# Designing a minibinder for a Corynebacterium N-acetyltransferase

The target is an N-acetyltransferase from Corynebacterium.

Target sequence: MITQETNRFVITDDGHRAGHTDYRDHNGERLFFHTEIGPEFGGRGLAGRLVEGALEQTDLPVVAICPFVRGWLEKNDHTHTWRTPTPADITWLQKELSR

Starting binder sequence: NKFERFLNKFYNLVKNDKKLLEAFEKALKEAEEHGLSEALTLQWIFILISQVAGWPVPKELMKIYREVKEEYGGEIPIFYVDDQ

Modelled complex:
Amino acid sequence: MITQETNRFVITDDGHRAGHTDYRDHNGERLFFHTEIGPEFGGRGLAGRLVEGALEQTDLPVVAICPFVRGWLEKNDHTHTWRTPTPADITWLQKELSR
Amino acid sequence: NKFERFLNKFYNLVKNDKKLLEAFEKALKEAEEHGLSEALTLQWIFILISQVAGWPVPKELMKIYREVKEEYGGEIPIFYVDDQ
Repeated sequence: MITQETNRFVITDDGHRAGHTDYRDHNGERLFFHTEIGPEFGGRGLAGRLVEGALEQTDLPVVAICPFVRGWLEKNDHTHTWRTPTPADITWLQKELSR
Repeated sequence: NKFERFLNKFYNLVKNDKKLLEAFEKALKEAEEHGLSEALTLQWIFILISQVAGWPVPKELMKIYREVKEEYGGEIPIFYVDDQ
């Protein structure tokens, strides 16, 4: 089951939080920068399901900072608008996350 | 100096692959042009190399990046995925 929190999407497996993918919105774009699955939940394809579900709930153009999110967008059929990051995206994100 | 050690680790990983080496050199140039900190420079190097290498990234690349996270992680955003 995939639920949205303020700055992340969370995947729950058997009632336990198994992982999350983190984002920040900036200038009408959604910057996905961190995807994590707990080690005890590995090997179940949960990261792919999480990213797919997170993107299905995203109505903004995507900036694929996280390499897993980029890989998913490159390998899978979809209609999302997306791009790879620039150094300016990374600089803004560092400042945003340091607050 | 730990920054130089990590630069050498990335370089040694990519030095024999023309496209990965080009990504490394591009990342260094862009990092300098934008005045990125040491930590952000190493993150930018990882991002550009991973774009060329594809997903899943080589295990050796991910190992270097986890070491960067350990040495710089409390003060910078860490951009990676851990999918078993």

Every structure and every effect on binding described here is a computer prediction, not a measurement.

## The binder's loops

What happens when binder Ile78, a loop residue whose backbone hydrogen-bonds to target His34, changes to His? The variant comes out level with the starting design in the prediction and is not kept. His78 packs against target Phe33, Ile65, Cys66 and Pro67 and hydrogen-bonds to the Ile65 backbone. Binder Val81 loses its packing, which may cancel the gain.

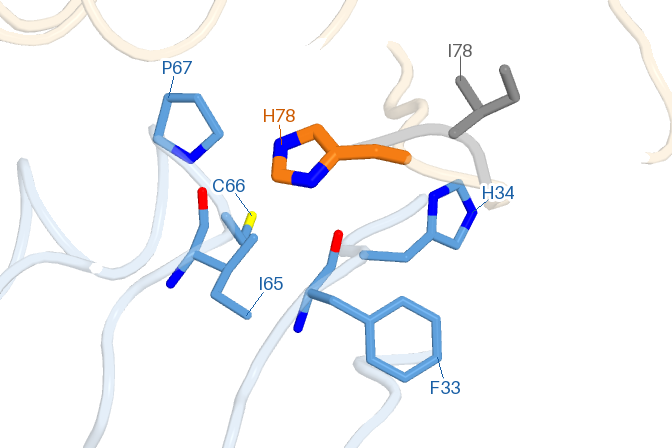
Ile78 to His near target Phe33, His34, Ile65, Cys66 and Pro67, with the old side chain gray, the new one orange and target residues blue. Each close-up shows one of several predicted models, with close polar atoms joined by dashes; the description keeps to bonds found in a majority of the models.

Binder Gln84, at the chain's end, shares a backbone hydrogen bond with target Gly43. How does Gln84 to Thr fare? The prediction is essentially unchanged, so the starting design stays. Thr84 only grazes target Ala47, suggesting that the lost bond contributes little.

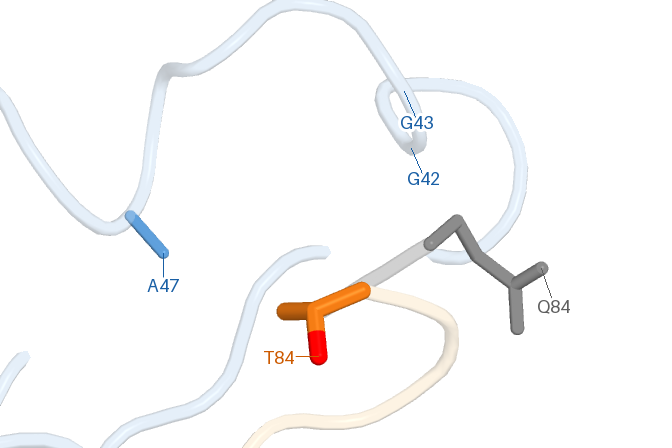
Gln84 to Thr, with target Gly42, Gly43 and Ala47.

Binder Trp55 lies in a loop against target Pro67 and Phe68, its backbone hydrogen-bonded to target Lys75. What does Trp55 to Phe do? It comes out ahead in the prediction and becomes the running best. Phe55 keeps those contacts and adds target Gly71, while binder Val57 reaches target Pro67. Binder Ile47 and Val81 lose some packing, but the smaller ring probably sits more snugly against this target helix.

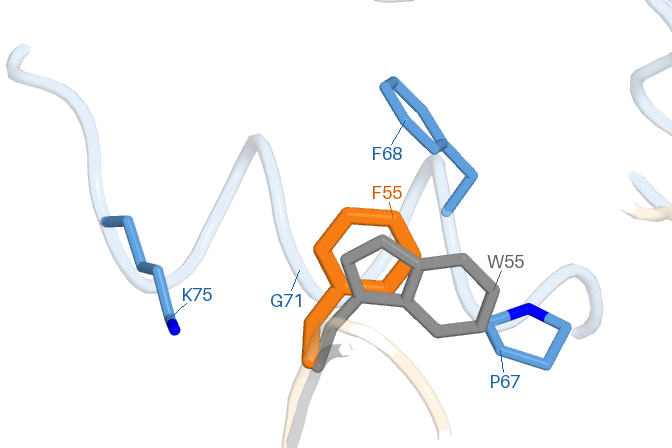
Trp55 to Phe, with target Pro67, Phe68, Gly71 and Lys75.

## The helices and nearby loops

In the binder's third helix, Ile47 lightly brushes target Ile65, Pro85 and Ile90. What follows from Ile47 to Phe? This variant falls far behind the running best in the prediction and is dropped. Phe47 only skims target Ile65 and Arg70, and binder Val57 leaves target Pro67. The rigid ring may be too bulky to settle here.

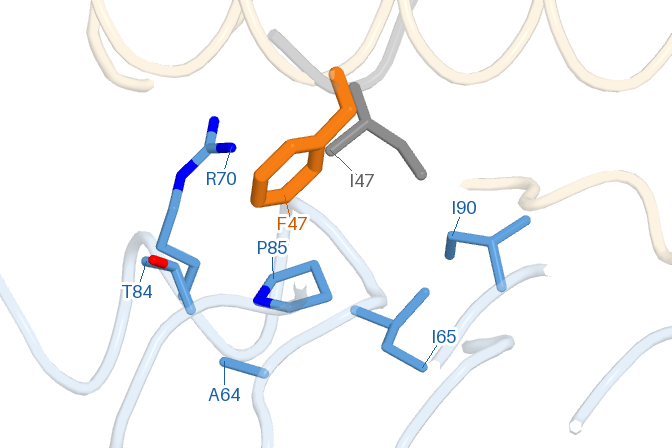
Ile47 to Phe, with target Ala64, Ile65, Arg70, Thr84, Pro85 and Ile90.

Binder Glu70, in the fourth helix, has no lasting contact with the target. Does reversing its charge with Glu70 to Lys matter? The prediction shows a tie, and the running best stands. Lys70 makes no steady contact either, which likely explains the indifference.

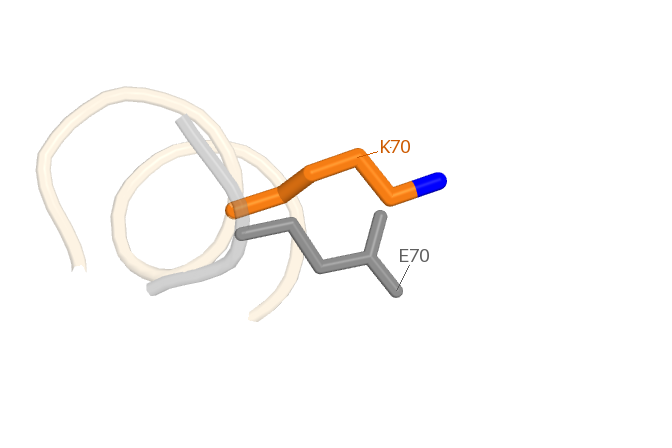
Glu70 to Lys, with no target residue close enough to draw.

Near the binder's end, loop residue Asp83 grazes target Gly43, Leu46 and Ala47. What comes of lengthening it with Asp83 to Glu? The variant finishes even in the prediction and is set aside. Glu83 brushes target Ile37, Ala47 and Phe68, while binder Phe79, Tyr80 and Gln84 gain contacts. The tail seems to rearrange without net benefit.

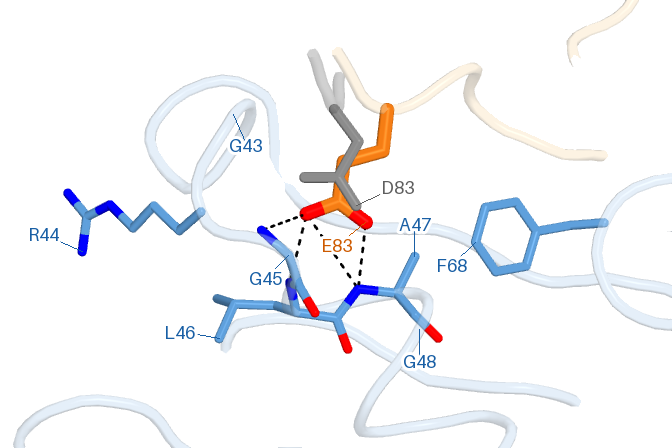
Asp83 to Glu, with target Gly43 through Gly48 and Phe68.

Binder Glu30, in the second helix, just reaches target Pro87. Where does Glu30 to Phe land? It comes out far behind in the prediction and is discarded. Phe30 does pack on Pro87, as aromatic rings often do with proline, but binder His34 loses its own hold there and binder Val57 leaves target Pro67. The new ring may displace a useful neighbor.

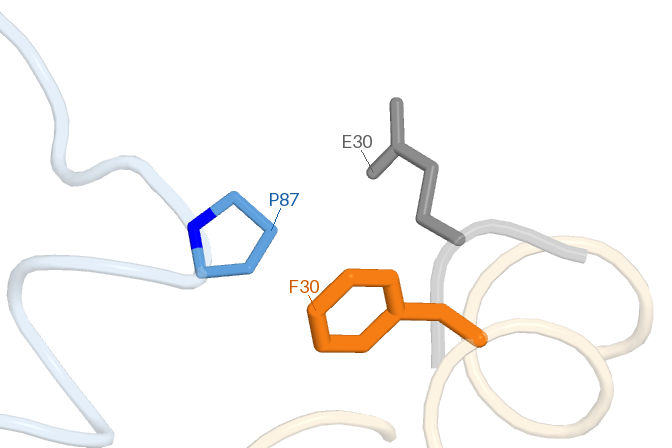
Glu30 to Phe, with target Pro87.

Binder Gly54 is a loop residue in faint contact with target Arg70. What is the effect of Gly54 to Ser? Neither design leads in the prediction, so Gly54 stays. Ser54 has no steady target contact. Packing on target Pro67 passes from binder Phe55 and Val57 to Ser50, possibly an even trade.

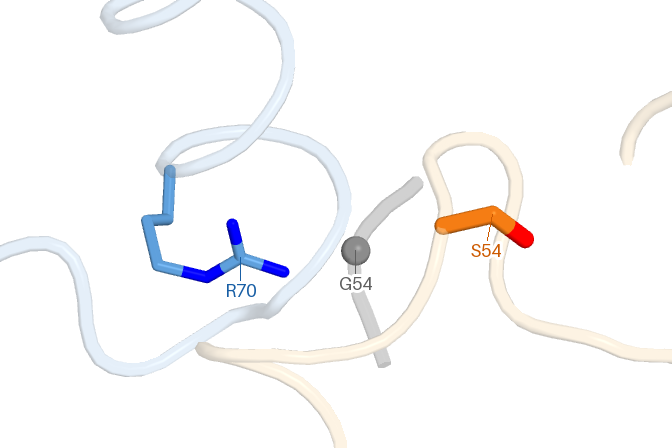
Gly54 to Ser, with target Arg70.

The backbone of binder Ser50, in the third helix, hydrogen-bonds to target Arg70. How does Ser50 to Glu compare? It runs level in the prediction and is not adopted. Glu50 keeps that bond, forms a salt bridge with Arg70 and packs on target Pro67. Several other binder residues gain packing, while Leu40 loses target Ile90. The cost of stripping water from the charges may offset their attraction.

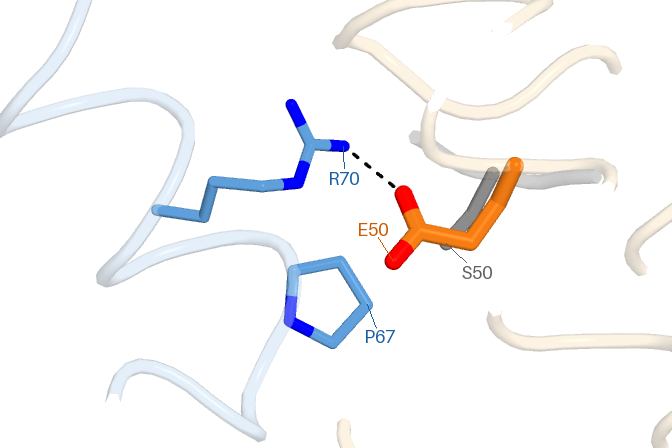
Ser50 to Glu, with target Pro67 and Arg70.

## Around the target's last helix and the binder's strand

Binder Pro77, in the loop before the strand, rests on target Phe33 and Leu97. What happens with Pro77 to Gly? The variant comes out behind in the prediction and is left out. Gly77 merely grazes target His34, and binder Val57 loses target Pro67. Removing the side chain probably leaves a hydrophobic patch uncovered and may loosen the loop.

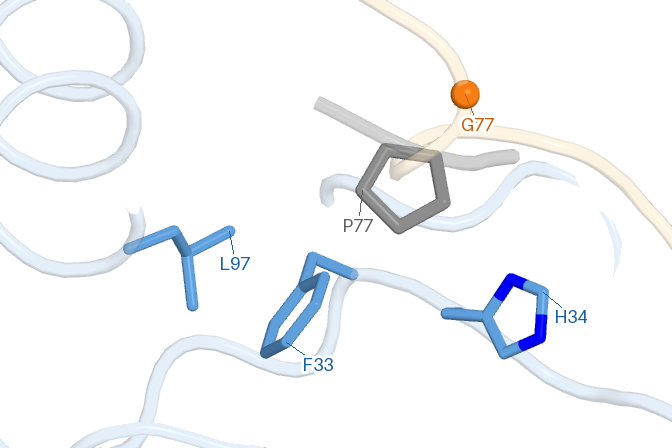
Pro77 to Gly, with target Phe33, His34 and Leu97.

From the third helix, binder Leu40 packs against target Ile90 and Gln94. What does Leu40 to Lys bring? The prediction puts it far behind, and Leu40 stays. Lys40 contacts target Thr91 and Gln94 but not Ile90, which binder Ile47 now touches, and binder Val57 leaves target Pro67. A charged side chain is likely a poor partner for the nonpolar surface around Ile90.

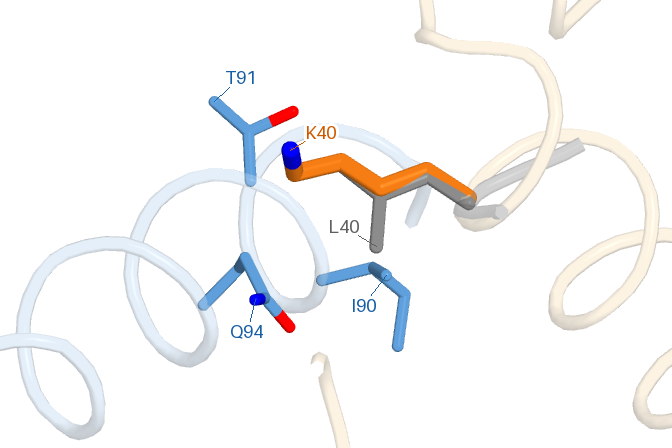
Leu40 to Lys, with target Ile90, Thr91 and Gln94.

Binder Val81, in the strand, has no steady target contact in the running best. Does Val81 to Ile change the picture? The two come out about equal in the prediction, so the substitution is not carried forward. Ile81 pairs its backbone with target Thr35 and packs on Glu36, and binder Asp83 hydrogen-bonds to the backbone of target Ala47. These added contacts do not explain the tie, though both Val and Ile suit strands.

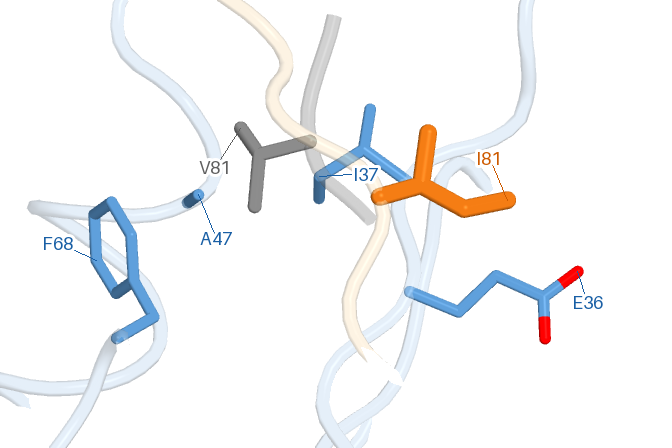
Val81 to Ile, with target Glu36, Ile37, Ala47 and Phe68.

Binder Lys69, in the fourth helix, makes no regular contact with the target. What about Lys69 to Glu? It is a draw in the prediction, leaving the running best in place. Binder Leu36 and Phe79 pick up contacts, but Glu69 itself stays clear of the target, so its charge probably matters little.

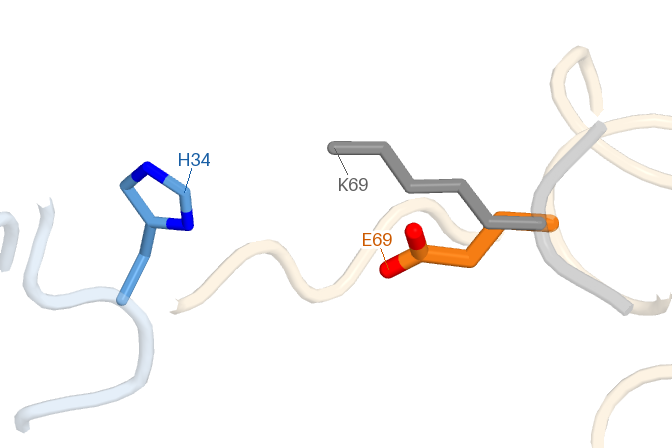
Lys69 to Glu, with target His34.

Binder Pro77 still lies against target Phe33 and Leu97. How does Pro77 to Ile fare? It comes out ahead in the prediction and joins Phe55 in the new running best. Ile77 packs on Leu93, Gln94 and Leu97 of the target's last helix. Binder Glu30 and Tyr80 gain packing and Val81 pairs its backbone with target Ile37, although binder Val57 loses target Pro67. Taken with the glycine variant, this suggests that the position rewards hydrophobic bulk.

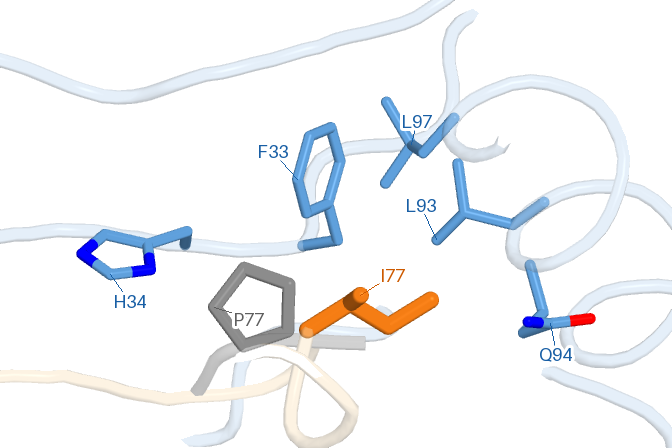
Pro77 to Ile, with target Phe33, His34, Leu93, Gln94 and Leu97.

Binder Asp83 now nestles against target Ile37, Gly42, Gly45, Leu46 and Ala47, hydrogen-bonding to the backbone at Gly43 and from Gly45 through Ala47. What does Asp83 to Ser do? The prediction hardly moves, and Asp83 is retained. Ser83 packs on target Ile37 and hydrogen-bonds to the backbone of Ile37 and Gly38, while binder Glu30 loses target Pro87. As with Glu83, the tail appears to find a comparable arrangement.

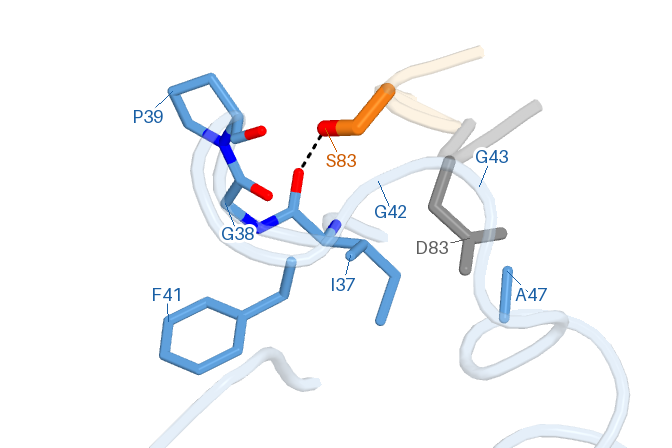
Asp83 to Ser, with target Ile37, Gly38, Pro39, Phe41, Gly42, Gly43 and Ala47.

Back in the third helix, binder Ser50 now hydrogen-bonds to target Arg70 through both backbone and side chain. What results from Ser50 to Asn? The variant comes out behind in the prediction and is not kept. Asn50 preserves those bonds and packs on target Pro67, while binder Asp83 loses its packing on target Leu46. The contacts give no clear reason, and size alone is doubtful because the larger Glu was tolerated in an earlier design.

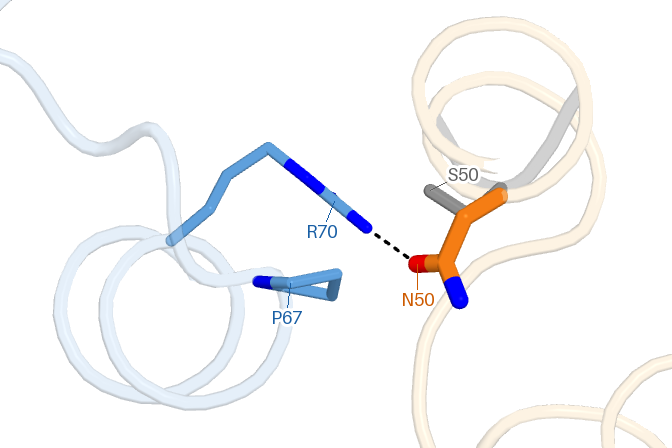
Ser50 to Asn, with target Pro67 and Arg70.

## The whole interface

The best design overall carries Trp55 to Phe and Pro77 to Ile. It comes out far ahead of the starting design in the prediction, with a confidently modelled interface.

Final binder sequence: NKFERFLNKFYNLVKNDKKLLEAFEKALKEAEEHGLSEALTLQWIFILISQVAGFPVPKELMKIYREVKEEYGGEIIIFYVDDQ

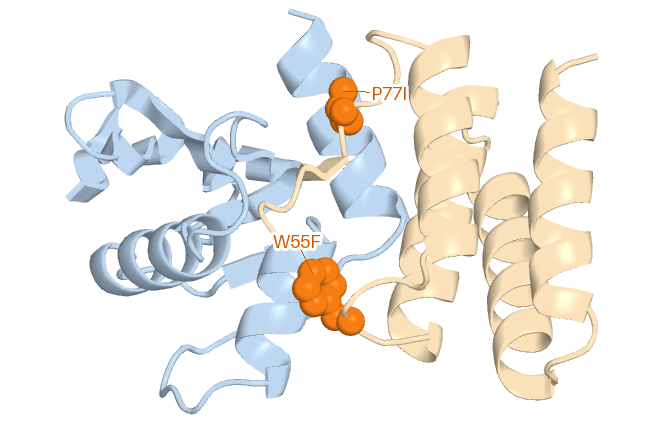
The final complex, with the target pale blue, the binder pale orange and the side chains that differ from the start as orange spheres.

The predictions favor well-fitted hydrophobic side chains: Phe over Trp at binder position 55, against target Pro67, Phe68 and Gly71; Ile at 77, against target Leu93, Gln94 and Leu97; and Leu over Lys at 40, beside target Gln94. Ser or Glu at binder position 50 suits target Arg70.

The modelled interface also rests on binder positions that were never varied. His34 and Trp44 cover target Pro87, Phe46 and Tyr80 meet target Pro67, and Gln51 lies against target Arg70 and Thr84. Along the binder's strand, Phe79 and a strand-friendly residue at 81 pair backbones with target Phe33, Thr35 and Ile37.

Binder positions 54, 69, 70, 78, 83 and 84 tolerate the substitutions tried without benefiting. The predictions argue most strongly against Phe at 30 or 47 and Lys at 40, and also against Gly at 77 and Asn at 50. Extra contacts or a new salt bridge do not by themselves ensure better predicted binding.